# Substitutions in a minibinder against a putative Yersiniaceae Zn-binding protein

The starting design was a 90-residue minibinder modelled against a putative Zn-binding protein involved in type VI secretion, from Yersiniaceae. It sat with a short strand alongside a target strand and its fourth helix against neighboring loops.

Target sequence, possibly one domain of the protein: MTKPIIVLGDKTDHGGVVTTACSGFKSQGSLVACEGDTVVCPQHGTTVIIGHAQGFSVGGKNVAREGDQTSCGARLIARHYSLSSGR

Starting binder sequence: SYKRIMRIARRAAFAFKAMGEEGLSKDEAIKKIAKKAGVSSAKLRRYMVLGLEIIRKHMPDVHYSHEEDAGNILAMFLEKNKVPLKLDQD

This is the structural model for those sequences.
Amino acid sequence: MTKPIIVLGDKTDHGGVVTTACSGFKSQGSLVACEGDTVVCPQHGTTVIIGHAQGFSVGGKNVAREGDQTSCGARLIARHYSLSSGR
Amino acid sequence: SYKRIMRIARRAAFAFKAMGEEGLSKDEAIKKIAKKAGVSSAKLRRYMVLGLEIIRKHMPDVHYSHEEDAGNILAMFLEKNKVPLKLDQD
Repeated sequence: MTKPIIVLGDKTDHGGVVTTACSGFKSQGSLVACEGDTVVCPQHGTTVIIGHAQGFSVGGKNVAREGDQTSCGARLIARHYSLSSGR
Repeated sequence: SYKRIMRIARRAAFAFKAMGEEGLSKDEAIKKIAKKAGVSSAKLRRYMVLGLEIIRKHMPDVHYSHEEDAGNILAMFLEKNKVPLKLDQD
């Protein structure tokens, strides 16, 4: 199943915010976040996006998708629907 | 063949990236990149069509709705194949 990707500035269900998108990969002007990118969580401080086995990768790191977890267990919420990843 | 696929992907990537990164229309991107590559506009248009087919066949996990995103996707395809993103090729 495909899911929309995560971009810089997207939120989590903990109220966290994606603060890095180090791949440099852009879709429609938005920087796409990947596994290992930083999410600042109001409850847990600096956390990172957890990698997964499905979908495409950039620079050897899987692109983050809606519902992917951070290291504090938060779930990512997508707002960028023009690019999706997975089968 | 392998060399032809990489030539198509490379030229298509530059044309689509000009649309997405520079905000050029398709016609403007074609004129610019065809001139730089030393190929006709018609040939570059053909490369762009074939480039979308490369994505469909070789990158089934990527789903996009805007054609100009194909440039960065083809650049990723070239990187996975260890082919430099250059406008001219030996």

Binder Asp61, His63 and Ser65 formed backbone hydrogen bonds with target Gly86, Ser84 and Ser82, respectively. On helix 4, Glu68 and Asp69 met the target's polar Ser27–Gln28 segment, while Asn72 and Met76 faced a hydrophobic surface including target Phe25, Phe56 and Val58.

All structures and binding effects described here were computed and would require experiments to confirm. Each variant was compared with its parent sequence, the best design up to that point.

## His66 to Asp and Met76 to His

This pair was computed to be strongly unfavorable. In the parent sequence, His66 had rested against target Gln28, and Met76 against target Phe56 and Val58. The variant could not be placed reliably. A polar histidine may have suited those hydrophobic residues poorly, although either substitution could have been responsible.

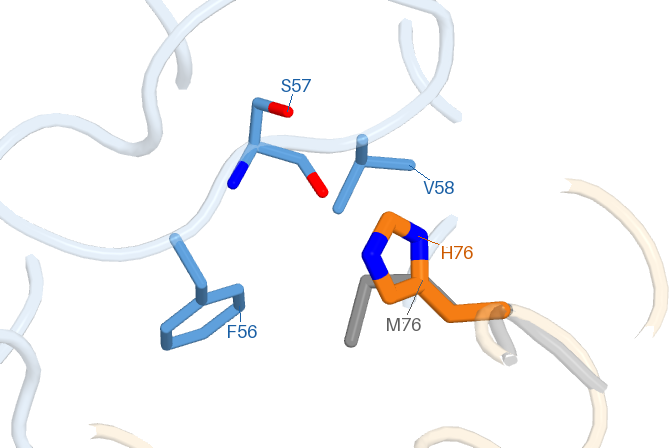
Met76 to His, overlaid on the parent pose, with the old side chain gray, the new one orange, and target Phe56, Ser57 and Val58 blue. Here and below, any dashes link polar atoms that lie close in one sampled model; the text follows the consensus of the predictions, so the two can differ.

## Asp61 to Glu and Glu68 to Asp

The predicted effect was negative. Glu61 kept the backbone bond to target Gly86 but lost the salt bridge to Arg87, while Asp68 still reached target Gln28. Binder His63 also lost its hydrogen bond to Gly86. Both substitutions preserved charge, suggesting that side-chain length mattered at one or both sites.

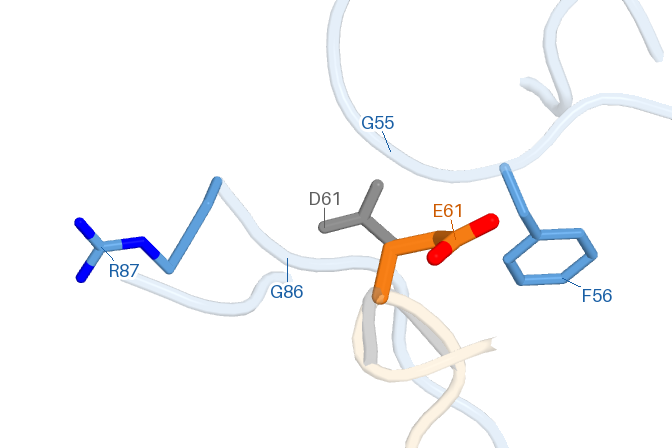
Asp61 to Glu beside target Gly55, Phe56, Gly86 and Arg87.

## Asp69 to Leu and Lys80 to Arg

These substitutions had a large negative predicted effect, and no dependable binding mode emerged. Asp69 had hydrogen-bonded to target Ser27 and Gln28, whereas Lys80 had only grazed target Ser57. A leucine side chain cannot form hydrogen bonds, making position 69 the more plausible source of the loss.

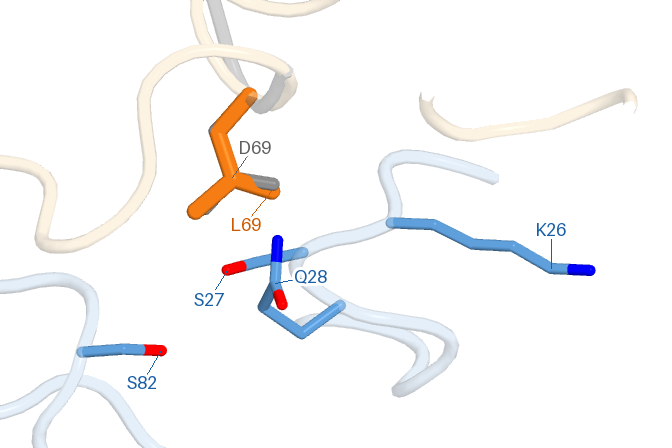
Asp69 to Leu, overlaid on the parent pose, near target Lys26, Ser27, Gln28 and Ser82.

## Asp61 to Asn and Ser65 to Thr

The variant was computed to be highly unfavorable, and its placement was uncertain. Asparagine removed the charge that had paired with target Arg87, and threonine added a branch where Ser65 had bonded to the backbone of target Ser82. Altering both ends of the paired segment may have disturbed its alignment.

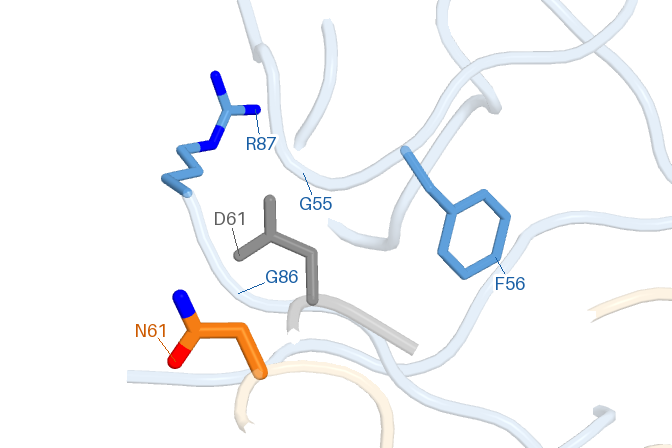
Asp61 to Asn with target Gly55, Phe56, Gly86 and Arg87.

## Asn72 to Lys and Met76 to Phe

A strongly negative effect was predicted, with no reliable model of the complex. Asn72 had touched target Phe25 and bonded to the Lys26 backbone, while Met76 had lain against target Phe56 and Val58. A charge near this hydrophobic surface, or a rigid ring replacing flexible methionine, could have impaired the fit.

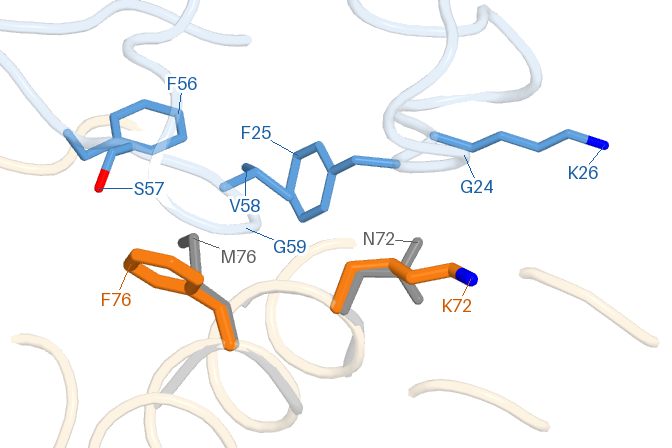
Asn72 to Lys and Met76 to Phe, overlaid on the parent pose, near target Phe25, Lys26, Phe56 and Val58.

## His66 to Lys and Met76 to Ile

This combination was computed to be very unfavorable and left the binding mode unresolved. Isoleucine is hydrophobic, but its shorter, branched shape may not have reproduced methionine's fit against target Phe56 and Val58. Removing the His66 ring from target Gln28 was another possible cause.

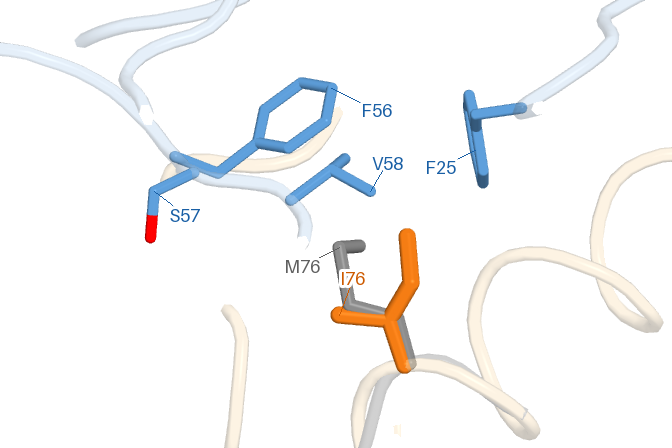
Met76 to Ile, overlaid on the parent pose, near target Phe25, Phe56 and Val58.

## Glu68 to Lys and Asp69 to Arg

The double charge reversal had a negative predicted effect. The hydrogen bonds from these positions to target Ser27 and Gln28 disappeared, and the binder sat differently. Both new side chains touched target Thr2, and Arg69 also met target Gly55 and approached the like charge of target Arg65. The acidic pair had probably helped set the original orientation.

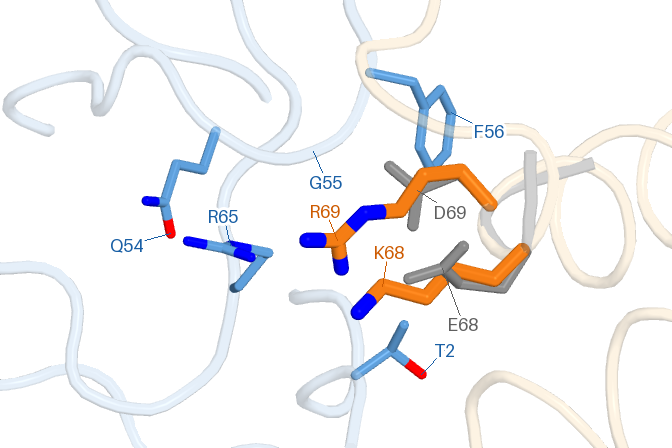
Glu68 to Lys and Asp69 to Arg near target Thr2, Gly55 and Arg65, with the parent overlaid on the new pose.

## Glu79 to Tyr and Lys80 to Arg

Together these were computed to be strongly unfavorable, yielding no trustworthy pose. Glu79 and Lys80 had only brushed target Gly59 and Ser57, respectively, so their contacts did not explain the size of the loss. Bulkier side chains may have crowded this target loop.

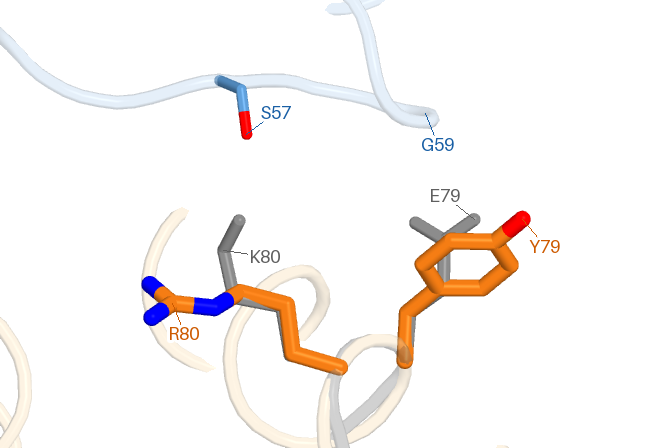
Glu79 to Tyr and Lys80 to Arg, overlaid on the parent pose, beside target Ser57 and Gly59.

## Asn72 to Phe and Glu79 to Asp

The predicted effect was positive, and both substitutions entered the parent sequence. Phe72 gave up the hydrogen bond to target Lys26 but nestled among target Phe25, Val32, Val58, Val63 and Leu83, a hydrophobic cluster well suited to an aromatic ring. The shorter Asp79 lay against target Ser57 and Val58 and hydrogen-bonded to Ser57 and the backbone of Gly59 and Gly60, whose amides are natural partners for a carboxylate.

Elsewhere, binder Lys17 gained contacts with target Gly24 and Phe25, and binder Met59 with target Phe56, while binder Asp61 and His63 lost some contacts. Either substitution, or both, could have supplied the gain.

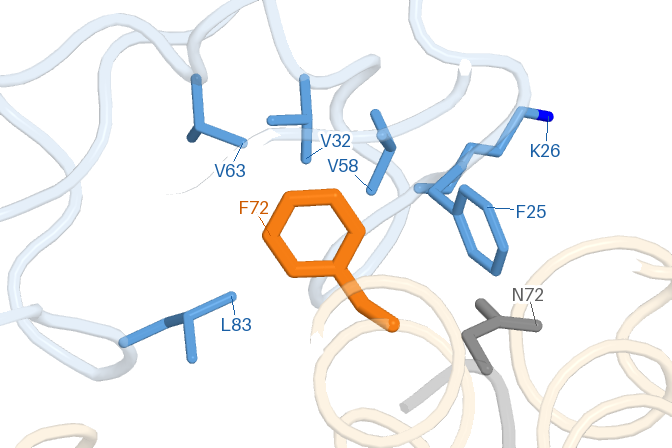
Asn72 to Phe among target Phe25, Lys26, Val32, Val58, Val63 and Leu83.

## Lys17 to Ile and Asp79 to Met

This variant was computed to be much less favorable than its parent and could not be positioned with confidence. Neither hydrophobic side chain could reproduce the hydrogen bonds from Lys17 to target Gly24 or from Asp79 to target Ser57, Gly59 and Gly60, which plausibly accounted for the decline.

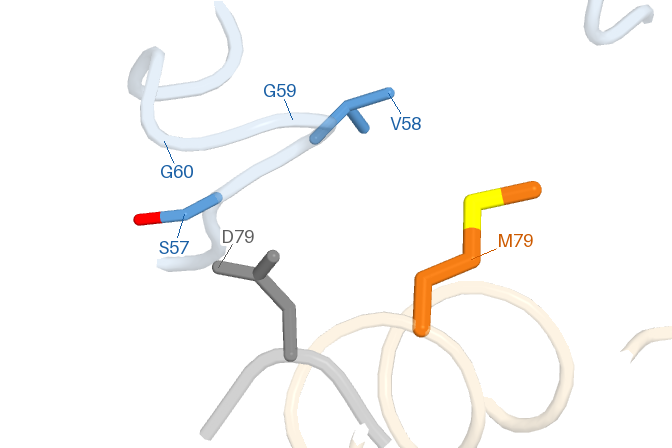
Asp79 to Met beside target Ser57, Val58, Gly59 and Gly60.

## Asp61 to Asn and Phe72 to Asn

The predicted effect was strongly negative, and the binder shifted. Asn72 touched only target Phe56, and Asn61 bonded to the backbone of target Gly59 instead of Gly86. Binder Lys17 lost its contacts, while binder Met76 reached target Phe25. The shift was consistent with Phe72 acting as an anchor, although position 61 may have contributed.

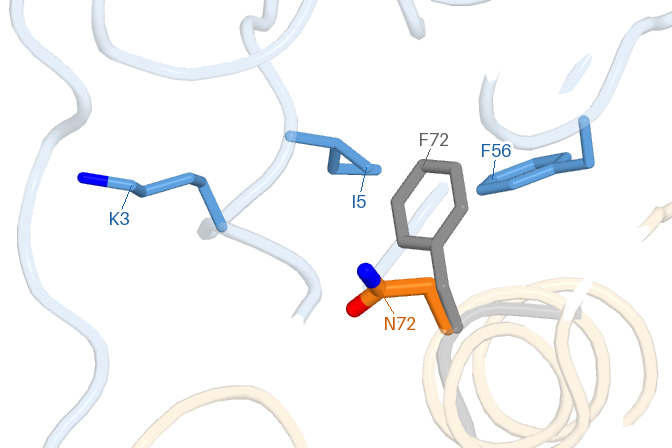
Phe72 to Asn near target Lys3, Ile5 and Phe56, with the parent overlaid on the new pose.

## Asp61 to Tyr and Glu68 to Arg

These substitutions were computed to be highly unfavorable. Tyr61 retained the backbone bond to target Gly86 but lost contact with Phe56 and Arg87. Arg68 found no stable partner to replace target Gln28, suggesting that losing the Glu68 hydrogen bond was part of the cost.

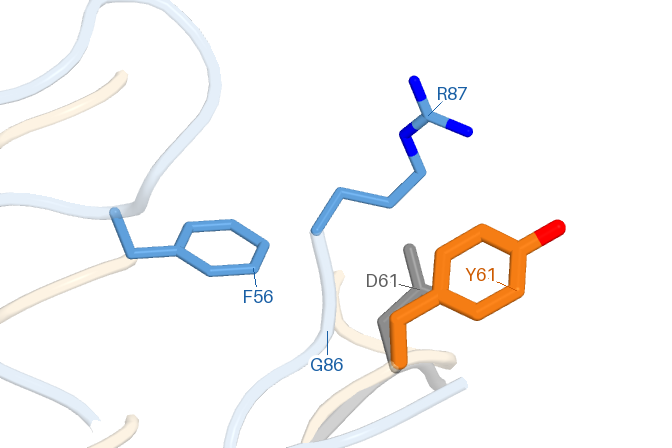
Asp61 to Tyr beside target Phe56, Gly86 and Arg87.

## Lys17 to Glu and Tyr64 to Leu

A large negative effect was predicted, without a credible binding mode. Lys17 had rested on target Phe25 and bonded to the Gly24 backbone, and a glutamate carboxylate could not take over as hydrogen-bond donor. Tyr64 had only skimmed target Ser82 and Leu83, but its ring may have supported the binder's own strand.

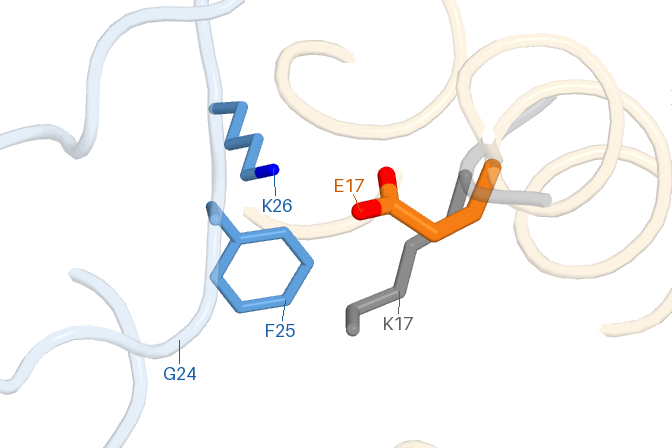
Lys17 to Glu near target Gly24, Phe25 and Lys26.

## Asp61 to Ser and Tyr64 to Phe

This pair was computed to be favorable and was carried into the parent sequence. Ser61 kept the backbone bond to target Gly86 while giving up the Phe56 contact and the Arg87 salt bridge, which was therefore dispensable here. Phe64, like tyrosine, made only marginal contact with target Ser82 and Leu83. The contacts did not explain the improvement.

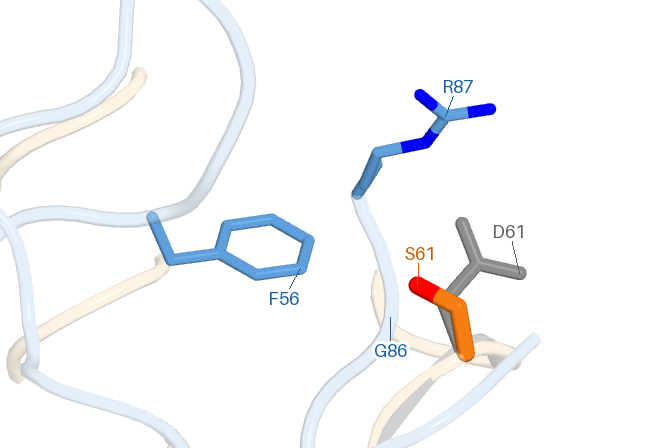
Asp61 to Ser beside target Phe56, Gly86 and Arg87.

## Leu44 to Met and Ser61 to Asn

The predicted effect was sharply negative. Position 44, in helix 3, had no persistent target contact with either side chain, and Asn61 preserved the backbone bond to target Gly86. Binder Met76 lost contact with target Val63, while binder Asp79 regained a hydrogen bond to target Ser57. These small changes left so large a decline unexplained.

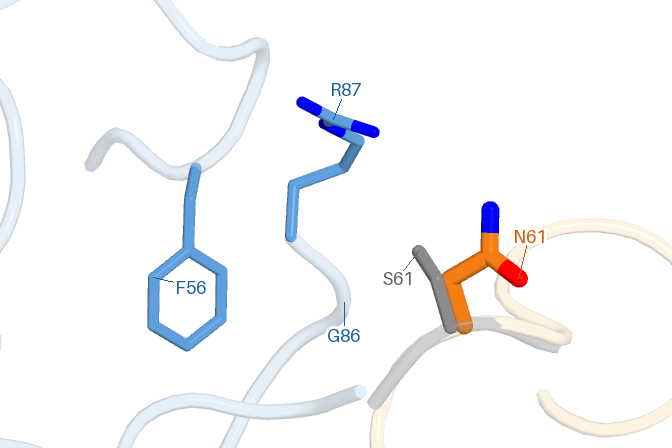
Ser61 to Asn with target Phe56, Gly86 and Arg87.

## Phe16 to Tyr and Ser61 to Asn

The computed effect was essentially neutral, and the parent sequence was retained. Neither residue at position 16 engaged the target steadily, and Asn61 kept the backbone bond to target Gly86 while also resting against it. Asparagine could thus be tolerated, which cast suspicion on Met44 in the preceding variant, although compensation by Tyr16 was not excluded.

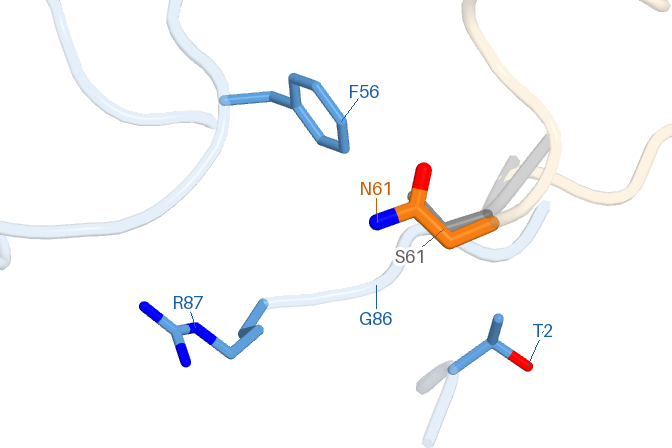
Ser61 to Asn near target Thr2, Phe56, Gly86 and Arg87.

## Asp61 to Ser, Tyr64 to Phe, Asn72 to Phe and Glu79 to Asp combined

The best design carried these four substitutions. It was computed to be far more favorable than the starting design, and its interface was modelled with confidence.

Final binder sequence: SYKRIMRIARRAAFAFKAMGEEGLSKDEAIKKIAKKAGVSSAKLRRYMVLGLEIIRKHMPSVHFSHEEDAGFILAMFLDKNKVPLKLDQD

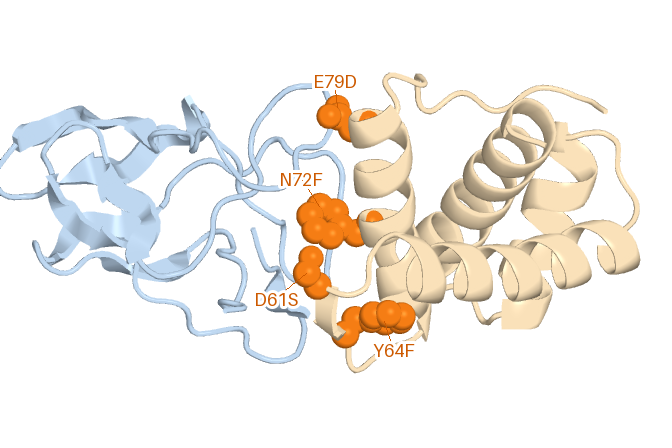
The final complex, with the target pale blue, the binder pale orange and the side chains that differ from the start as orange spheres.

The predictions favored a binder that paired its backbone with the target's Ser82–Gly86 segment through positions 61, 63 and 65, and covered the adjacent hydrophobic surface with helix 4. There they favored an aromatic ring at binder position 72, among target Phe25, Val32, Val58, Val63 and Leu83, and a flexible methionine at 76, against target Phe56 and Val63. The preferred polar rim placed binder His66, Glu68 and Asp69 at target Ser27 and Gln28, a short acid at 79 by the target's Gly59–Gly60 backbone, and a hydrogen-bond donor, Lys17, by target Gly24. Serine at binder position 61, together with phenylalanine at 64, served without a salt bridge.

Because substitutions came in pairs, preferences at single positions remained inferences. Within that limit, the predictions argued against reversing charge at binder positions 17, 68 and 69, placing hydrophobic side chains at 17, 69 or 79, putting a polar or charged residue at 72, and replacing Met76 with a ring or a branched side chain.